# Designing a minibinder against a cupin protein

The target is a cupin type-2 domain-containing protein from Caproiciproducens faecalis, possibly just one domain of it. The site is a largely hydrophobic stretch of strands, bordered by a helix and loops carrying charged residues.

Target sequence: MEKIYKKMAQENWKDVVVNDRRVGVKIKNFEAEKANLRLQEIEYTGRDSKAHQHIHEQIVITIRGTMDMTIEDRVYHLEPGDFIAIPPDAMHYTRVTDPNGVNNLLIFIPKQDERY

Starting binder, 66 residues: MVFEFTDEWIEALKRFLRRRFERYKREARRKGIKSAKYRFLGFNYSDEEFEEFLDELEEILKGFRD

Predicted complex (target, then binder):
Amino acid sequence: MEKIYKKMAQENWKDVVVNDRRVGVKIKNFEAEKANLRLQEIEYTGRDSKAHQHIHEQIVITIRGTMDMTIEDRVYHLEPGDFIAIPPDAMHYTRVTDPNGVNNLLIFIPKQDERY
Amino acid sequence: MVFEFTDEWIEALKRFLRRRFERYKREARRKGIKSAKYRFLGFNYSDEEFEEFLDELEEILKGFRD
């Protein structure tokens, strides 16, 4: 059964904009029946992303490239096939370590009011 | 280098998610909450609904295997 993946593949990428500026991240959001999913592509910048926190938990699966994720006071290196949970309200930020960028699949539940 | 979503890897992810769901249920019960459904990843799941979520996730992941 490939319908859900085909729908995700057919969606247009959208740039993530923070304070009216693109931040080198593009996404596709998909609301499945039992989960909300996001495909994410992050370009290499050599810099940490802006640290933030949110009430919802996220599961991050790295599918291409590599990155470091800092959650609270610990750093996690993510390679293709690694997955990690960002607990509710945990401060976190990332740094892409692969010069070709990184692709992630996120499992999370922002509603329109809790997204971004 | 694109990682491949093997059956073994998908099972590993499902086990990880099951452990997390069980943890949240245990934490809720420790606080005195007894329910047919528990919140995880923004949804309220019964055990059956959680398994349906894992089935749907597996279908999606297999779709990445073009």

All structures and binding effects here come from computation, not laboratory measurement. Each round applies swaps to the baseline, the best design so far. Residues belong to the binder unless labelled as the target's.

## Round 1

Problem: F5 touches target I63, L17 target I59, and L41 target E57 and I59, while E52 forms a salt bridge with target K34. What does F5L+L17W+L41D+E52K do?

Solution: Predicted affinity is far lower, and no reliable pose emerges. D41 beside target E57 and K52 beside target K34 could both create repulsion, though neither is tested alone.

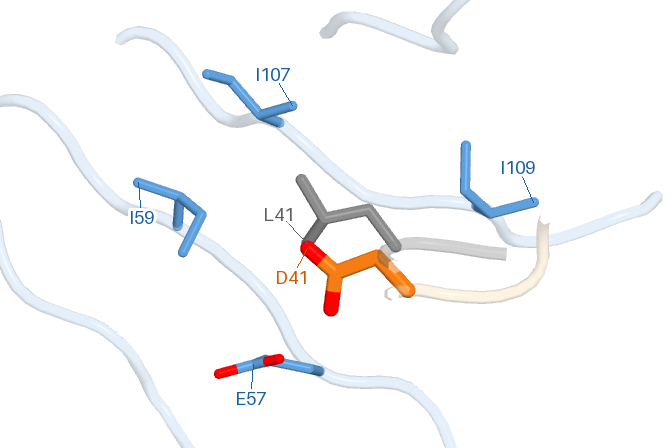
L41D, overlaid on the earlier pose near target E57 and I59, with the old side chain gray, the new orange and target residues blue. Dashes in these pictures mark polar contacts in a single prediction; only those that persist from model to model count as bonds in the text.

## Round 2

Problem: F53 packs against target K34, A35 and I107, and G63 grazes target Y5. V2 and G42 have no stable contacts. How does V2D+G42F+F53D+G63L fare?

Solution: It underperforms in silico. The pose shifts, D53 retains only target K34, L63 reaches target M1, and L41 loses its contacts. Replacing a ring with a charge near hydrophobic residues plausibly contributes.

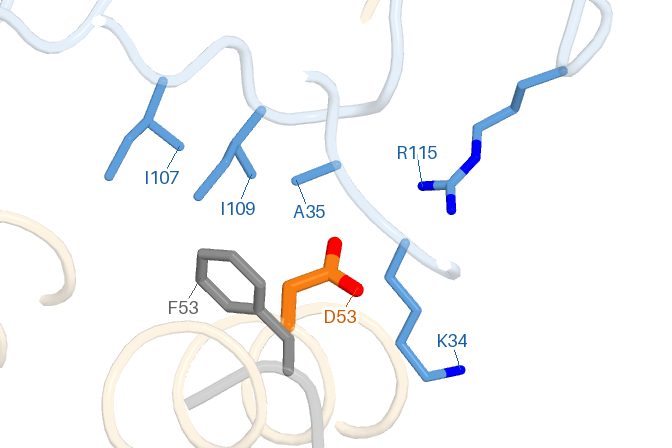
F53D with target K34, A35 and I107.

## Round 3

Problem: F5 rests on target I63, and F64 on target Y5 and L39. What follows from F5W+F64Y?

Solution: The variant is predicted to bind worse. W5 adds target L105, while Y64 trades target Y5 for M8. The contacts offer no clear explanation, although larger, more polar rings may fit less comfortably.

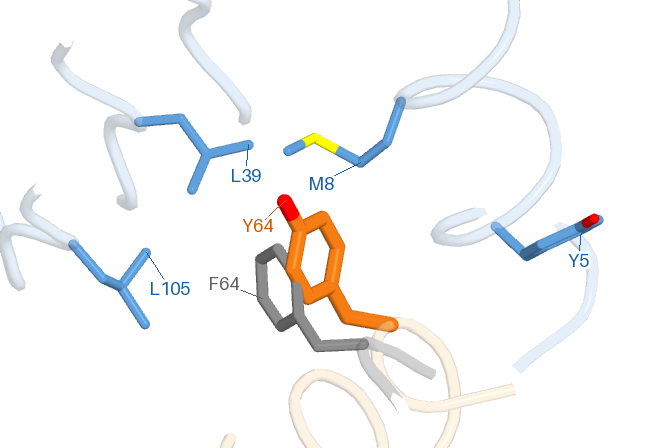
F64Y with target Y5, M8 and L39.

## Round 4

Problem: In the binder's second helix, E59 brushes target M1 and L61 brushes target L105. What is the effect of E59D+L61Y?

Solution: The predicted effect is strongly negative. D59 grazes target Y5, Y61 finds no lasting partner, and E56 loses its hydrogen bond to the backbone of target E33. Aspartate may weaken the helix, and tyrosine's hydroxyl may suit the hydrophobic surroundings poorly.

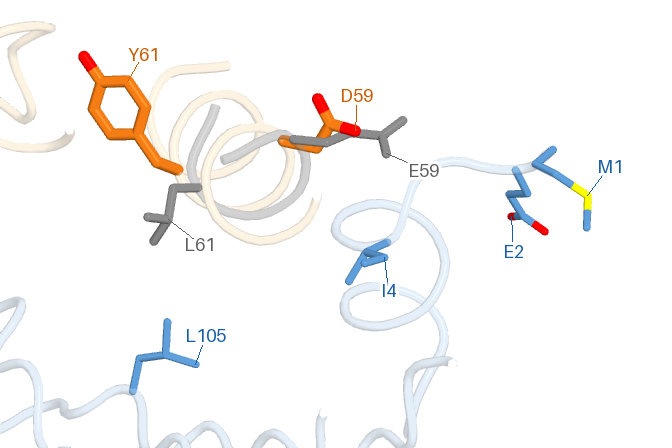
E59D+L61Y with target M1, I4 and L105.

## Round 5

Problem: L13, in the first helix, contacts target F83, and L61 only skims target L105. How does L13F+L61F compare?

Solution: Predicted affinity is higher, and this becomes the baseline. F13 spans target I59, I61, F83 and I107, and F61 packs against target I61 and L105, although F53 leaves target I107. The rings probably fill hydrophobic space that the leucines leave open.

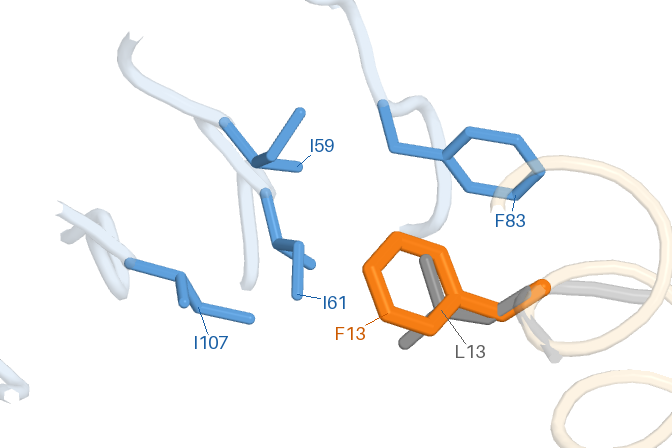
L13F with target I59, I61, F83 and I107.

## Round 6

Problem: F16 covers target I59 and F83. E56 lies along the target's A32–K34 loop, hydrogen bonding to the backbone of target E33 and K34 despite the nearby negative charge. What does F16L+E56A do?

Solution: It is predicted to bind much worse. L16 keeps only target F83, and A56 touches only target M1. Lost hydrogen bonds and reduced packing are both likely costs.

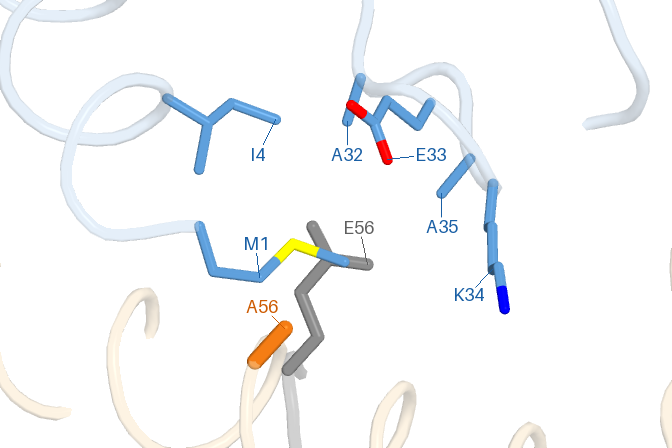
E56A with target A32, E33 and K34.

## Round 7

Problem: A12 has slight contact with target F83, and Y45 hydrogen bonds to the backbone of target K34. What comes of A12M+Y45Q?

Solution: Predicted affinity is about the same, so the baseline stays. M12 packs against target F83, while Q45 loses the bond. Either the changes cancel or neither matters much.

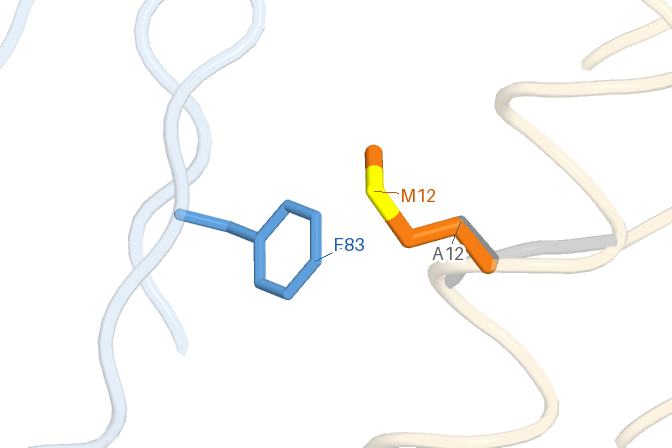
A12M with target F83.

## Round 8

Problem: A12 skims target F83, and L57 sits against target I107. How does A12V+L57F perform?

Solution: It underperforms in silico. Both new residues pack against those same partners, but L17 and L41 lose target I59, and Y24 loses its packing on target E57. Added bulk may displace neighbouring contacts, and valine is also a poor helix former.

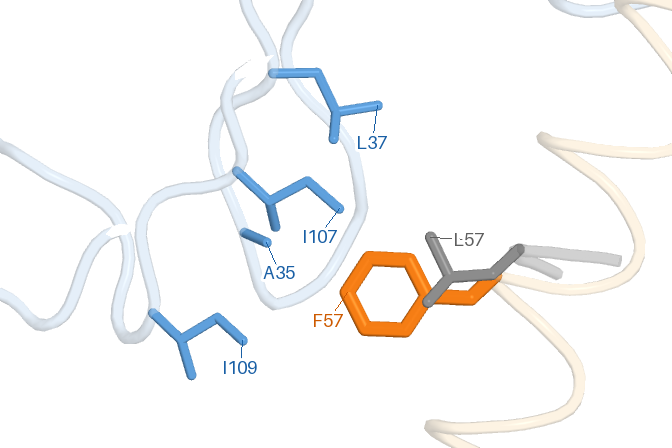
L57F with target L37 and I107.

## Round 9

Problem: Y24 packs against and hydrogen bonds to target E57, while F61 contacts target I61 and L105. What does Y24E+F61M change?

Solution: The predicted effect is negative. E24 has no stable contact, and M61 merely grazes target I61. Glutamate is probably repelled by target E57, and methionine seems to fill less space than the ring.

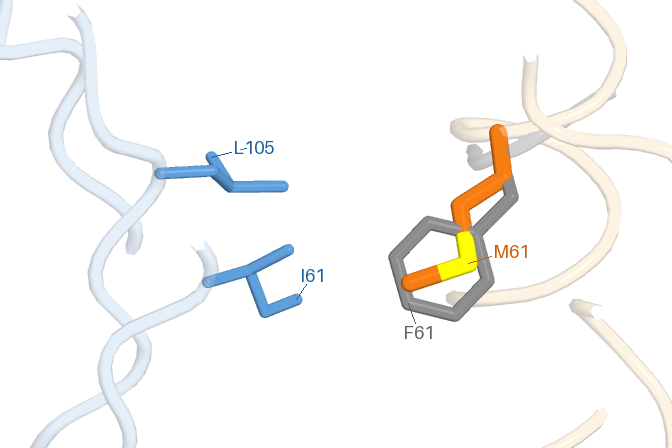
F61M with target I61 and L105.

## Round 10

Problem: F5 touches target I63, and E56 bonds to the backbone of target E33 and K34. How does F5L+E56R fare?

Solution: Predicted affinity is much lower. L5 disengages, and R56 forms a salt bridge with target E33 in place of the backbone bonds. Arginine cannot accept hydrogen bonds as glutamate does, which may outweigh the new charge pairing, though F5L could share the blame.

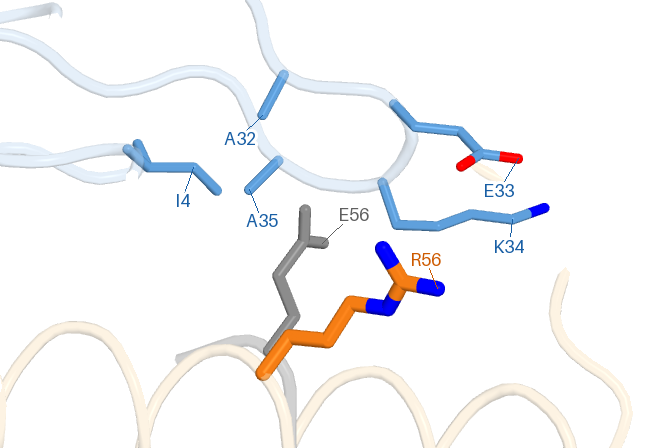
E56R with target E33 and K34.

## Round 11

Problem: W9 packs against target I61, G81 and F83 and hydrogen bonds to the backbone of target G81. L41 contacts target E57 and I59. What results from W9F+L41M?

Solution: The variant is predicted to bind worse. M41 adds target Q58 and F108, and F9 keeps the packing but lacks tryptophan's ring NH. The missing hydrogen bond is a plausible cause.

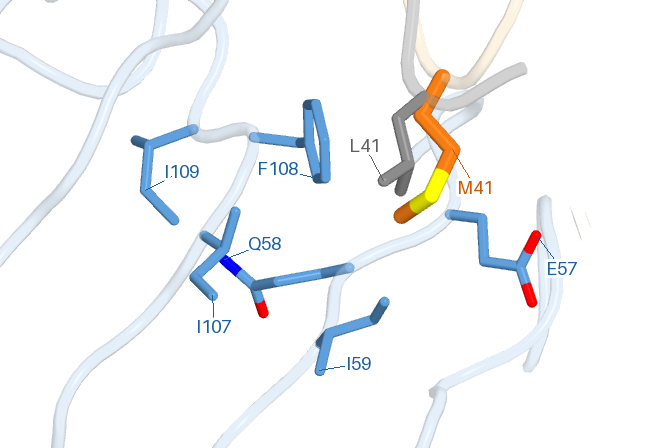
L41M with target E57, Q58, I59 and F108.

## Round 12

Problem: A12 lightly touches target F83, as G42 does target I109. What does A12Y+G42A do?

Solution: The variant roughly matches the baseline in silico and is not kept. Y12 packs against target F83, but A42 has no steady partner, and F16 and L17 lose target I59. Extra contact at position 12 again appears to buy little.

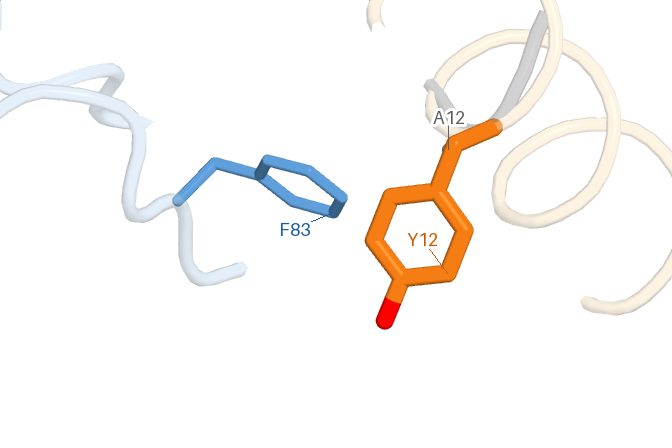
A12Y with target F83.

## Round 13

Problem: F13 reaches target I59, I61, F83 and I107, and I60 sits against target I4 and L37. What is the effect of F13I+I60R?

Solution: Predicted affinity is lower. I13 gives up target I59 and I107, and R60 gives up target I4. A shorter side chain at 13 and a charge at 60 both probably cover the hydrophobic surface less well.

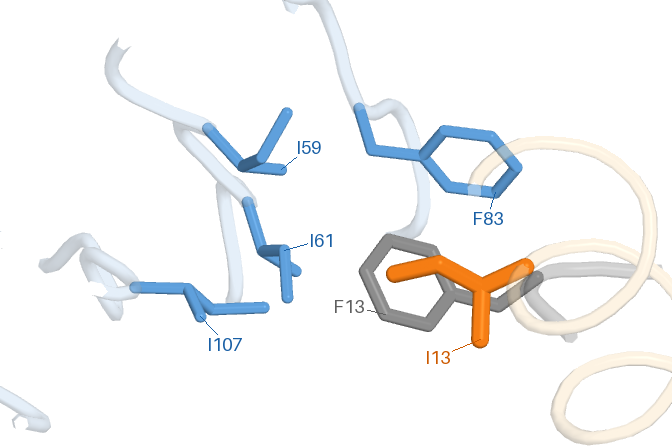
F13I with target I59, I61, F83 and I107.

## Round 14

Problem: F40 brushes target E57, and F64 now rests on target L39. How does F40D+F64T compare?

Solution: The predicted effect is about neutral, leaving the baseline in place. D40 grazes target P88 and T64 target Y5. L41 and F43 lose contacts while Y45 and E49 gain some. Neither replaced ring seems essential.

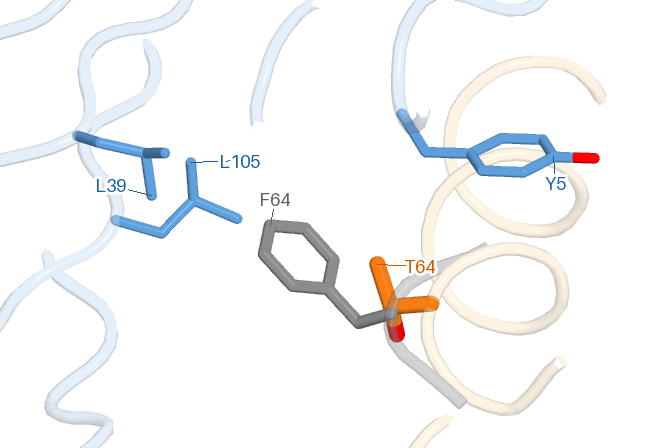
F64T with target Y5, L39 and L105.

## Round 15

Problem: F43 contacts target K34 and A35, E59 target M1, I60 target I4 and L37, and F64 target L39. What follows from F43M+E59D+I60R+F64W?

Solution: It underperforms badly in silico. M43 moves to target F108, D59 disengages, R60 keeps only target L37, and W64 meets target M8 and L105. E59D and I60R each recur from earlier setbacks, making them suspects, though neither is isolated.

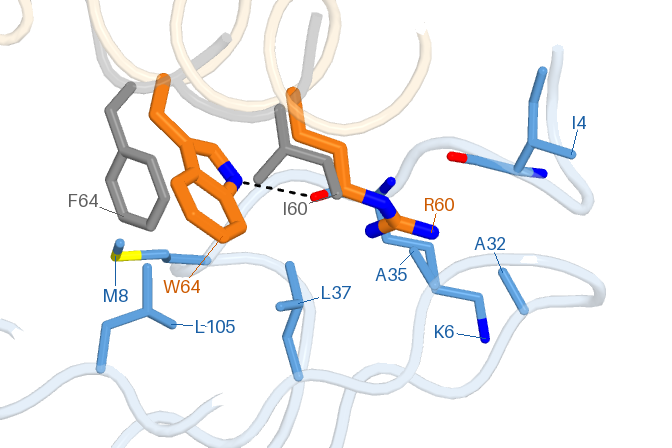
I60R+F64W with target I4, M8, L37 and L105.

## Round 16

Problem: F3 packs against target I63, P80 and G81, and Y24 hydrogen bonds to target E57. What does F3L+Y24R do?

Solution: The variant is predicted to bind better and becomes the baseline. L3 lets go of target P80 but gains a backbone-to-backbone hydrogen bond with target I63, and R24 forms a salt bridge with target E57. Leucine may let the chain settle closer, while arginine supplies the complementary charge missing in round 9. Either could account for the gain.

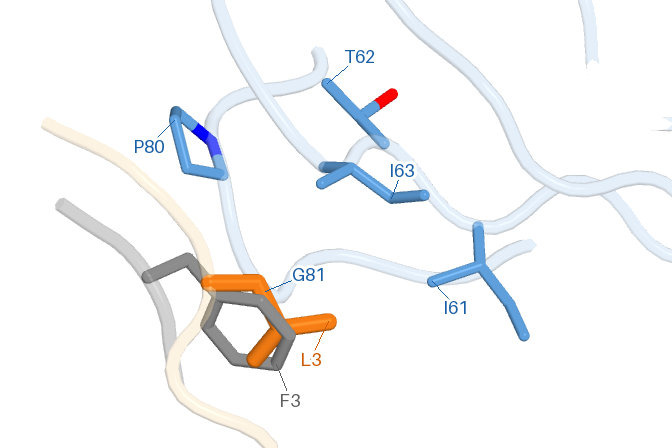
F3L with target I63, P80 and G81.

## Round 17

Problem: F43 now lies against target K34, A35 and N36, and F64 against target M8. How does F43K+F64M perform?

Solution: Predicted affinity is essentially unchanged, and the baseline stands. K43 hydrogen bonds to the backbone of target K34 and touches target F108, while M64 makes only glancing contacts. Y45's hydrogen bond and E52's salt bridge disappear, so gains and losses may balance.

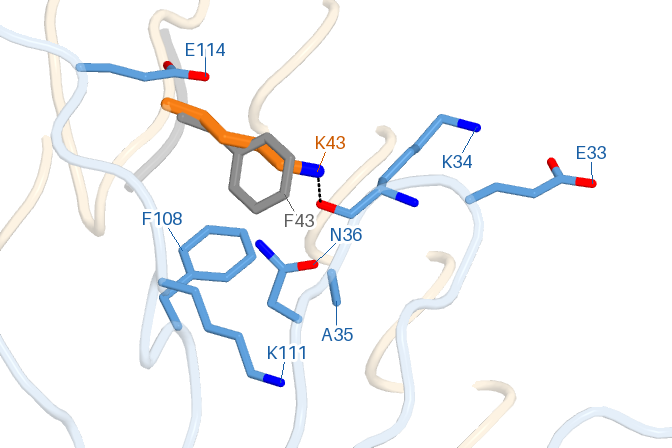
F43K with target K34, A35, N36 and F108.

## Round 18

Problem: F43 and F53 both contact target K34 and A35, E56 bonds to that loop's backbone, and F64 touches target M8. What comes of F43A+F53L+E56R+F64Y?

Solution: The predicted effect is sharply negative. A43 loses contact, L53 only skims the target, R56 turns to target I4, and Y64 meets target L39. Losing both the packing and E56's hydrogen bonds probably releases the target's loop.

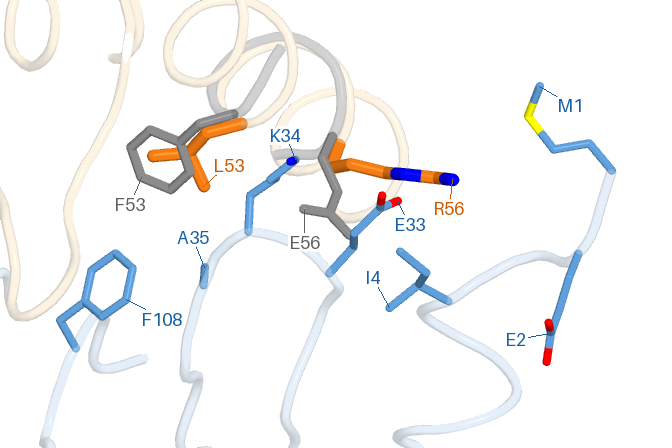
E56R+F53L with target I4, E33, K34 and A35.

## Round 19

Problem: At the binder's ends, M1 touches target P80, V2 target R64 and F64 target M8, while D66 grazes target Y5. How does M1S+V2E+F64M+D66N fare?

Solution: It outperforms the baseline in silico and replaces it. E2 packs against target I63, S1 and M64 make light contacts, and N66 makes no stable one. These contacts do not explain the gain, and no single swap can be credited.

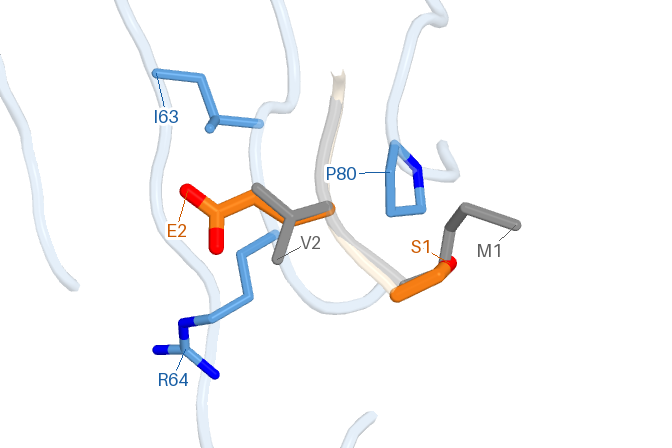
M1S+V2E with target I63, R64 and P80.

## The resulting design

The best design carries the swaps from rounds 5, 16 and 19. It is predicted to bind far better than the start, with a confidently modelled interface.

Final sequence: SELEFTDEWIEAFKRFLRRRFERRKREARRKGIKSAKYRFLGFNYSDEEFEEFLDELEEIFKGMRN

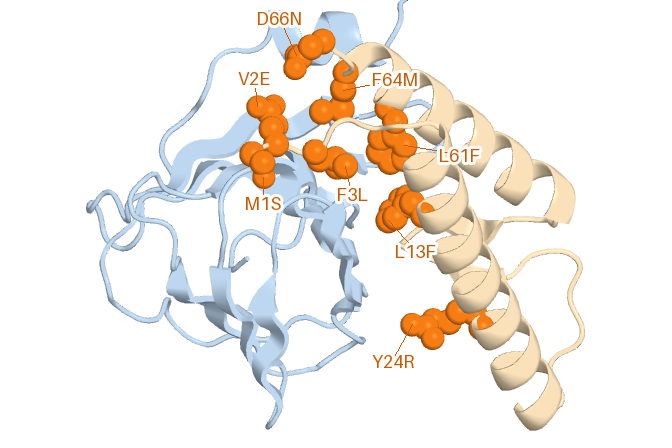
The final complex, with the target pale blue, the binder pale orange and side chains that differ from the start as orange spheres.

## What this target wants

The predictions favor hydrophobic coverage of the target's strands. Phenylalanines at binder positions 13, 16 and 61 together cover target I59, I61, F83, L105 and I107, supported by aliphatic L17, L41, L57 and I60. W9 adds packing and a hydrogen bond to target G81, while L3 and F5 hold target I63.

At the edges, the predictions favor arginines at 20 and 24 facing target E57, and F53 and E56 against the target's loop around K34. Every variant lacking E56 is predicted to bind far worse, though each has other swaps too. Positions 12 and 64 tolerate several side chains.

Because swaps always come in groups, the cautions are inferences. The predictions argue against acids facing target E57, charges at 53 or 60, aspartate at 59, replacing F5, shrinking the central rings, and giving up backbone hydrogen bonds for extra contacts elsewhere.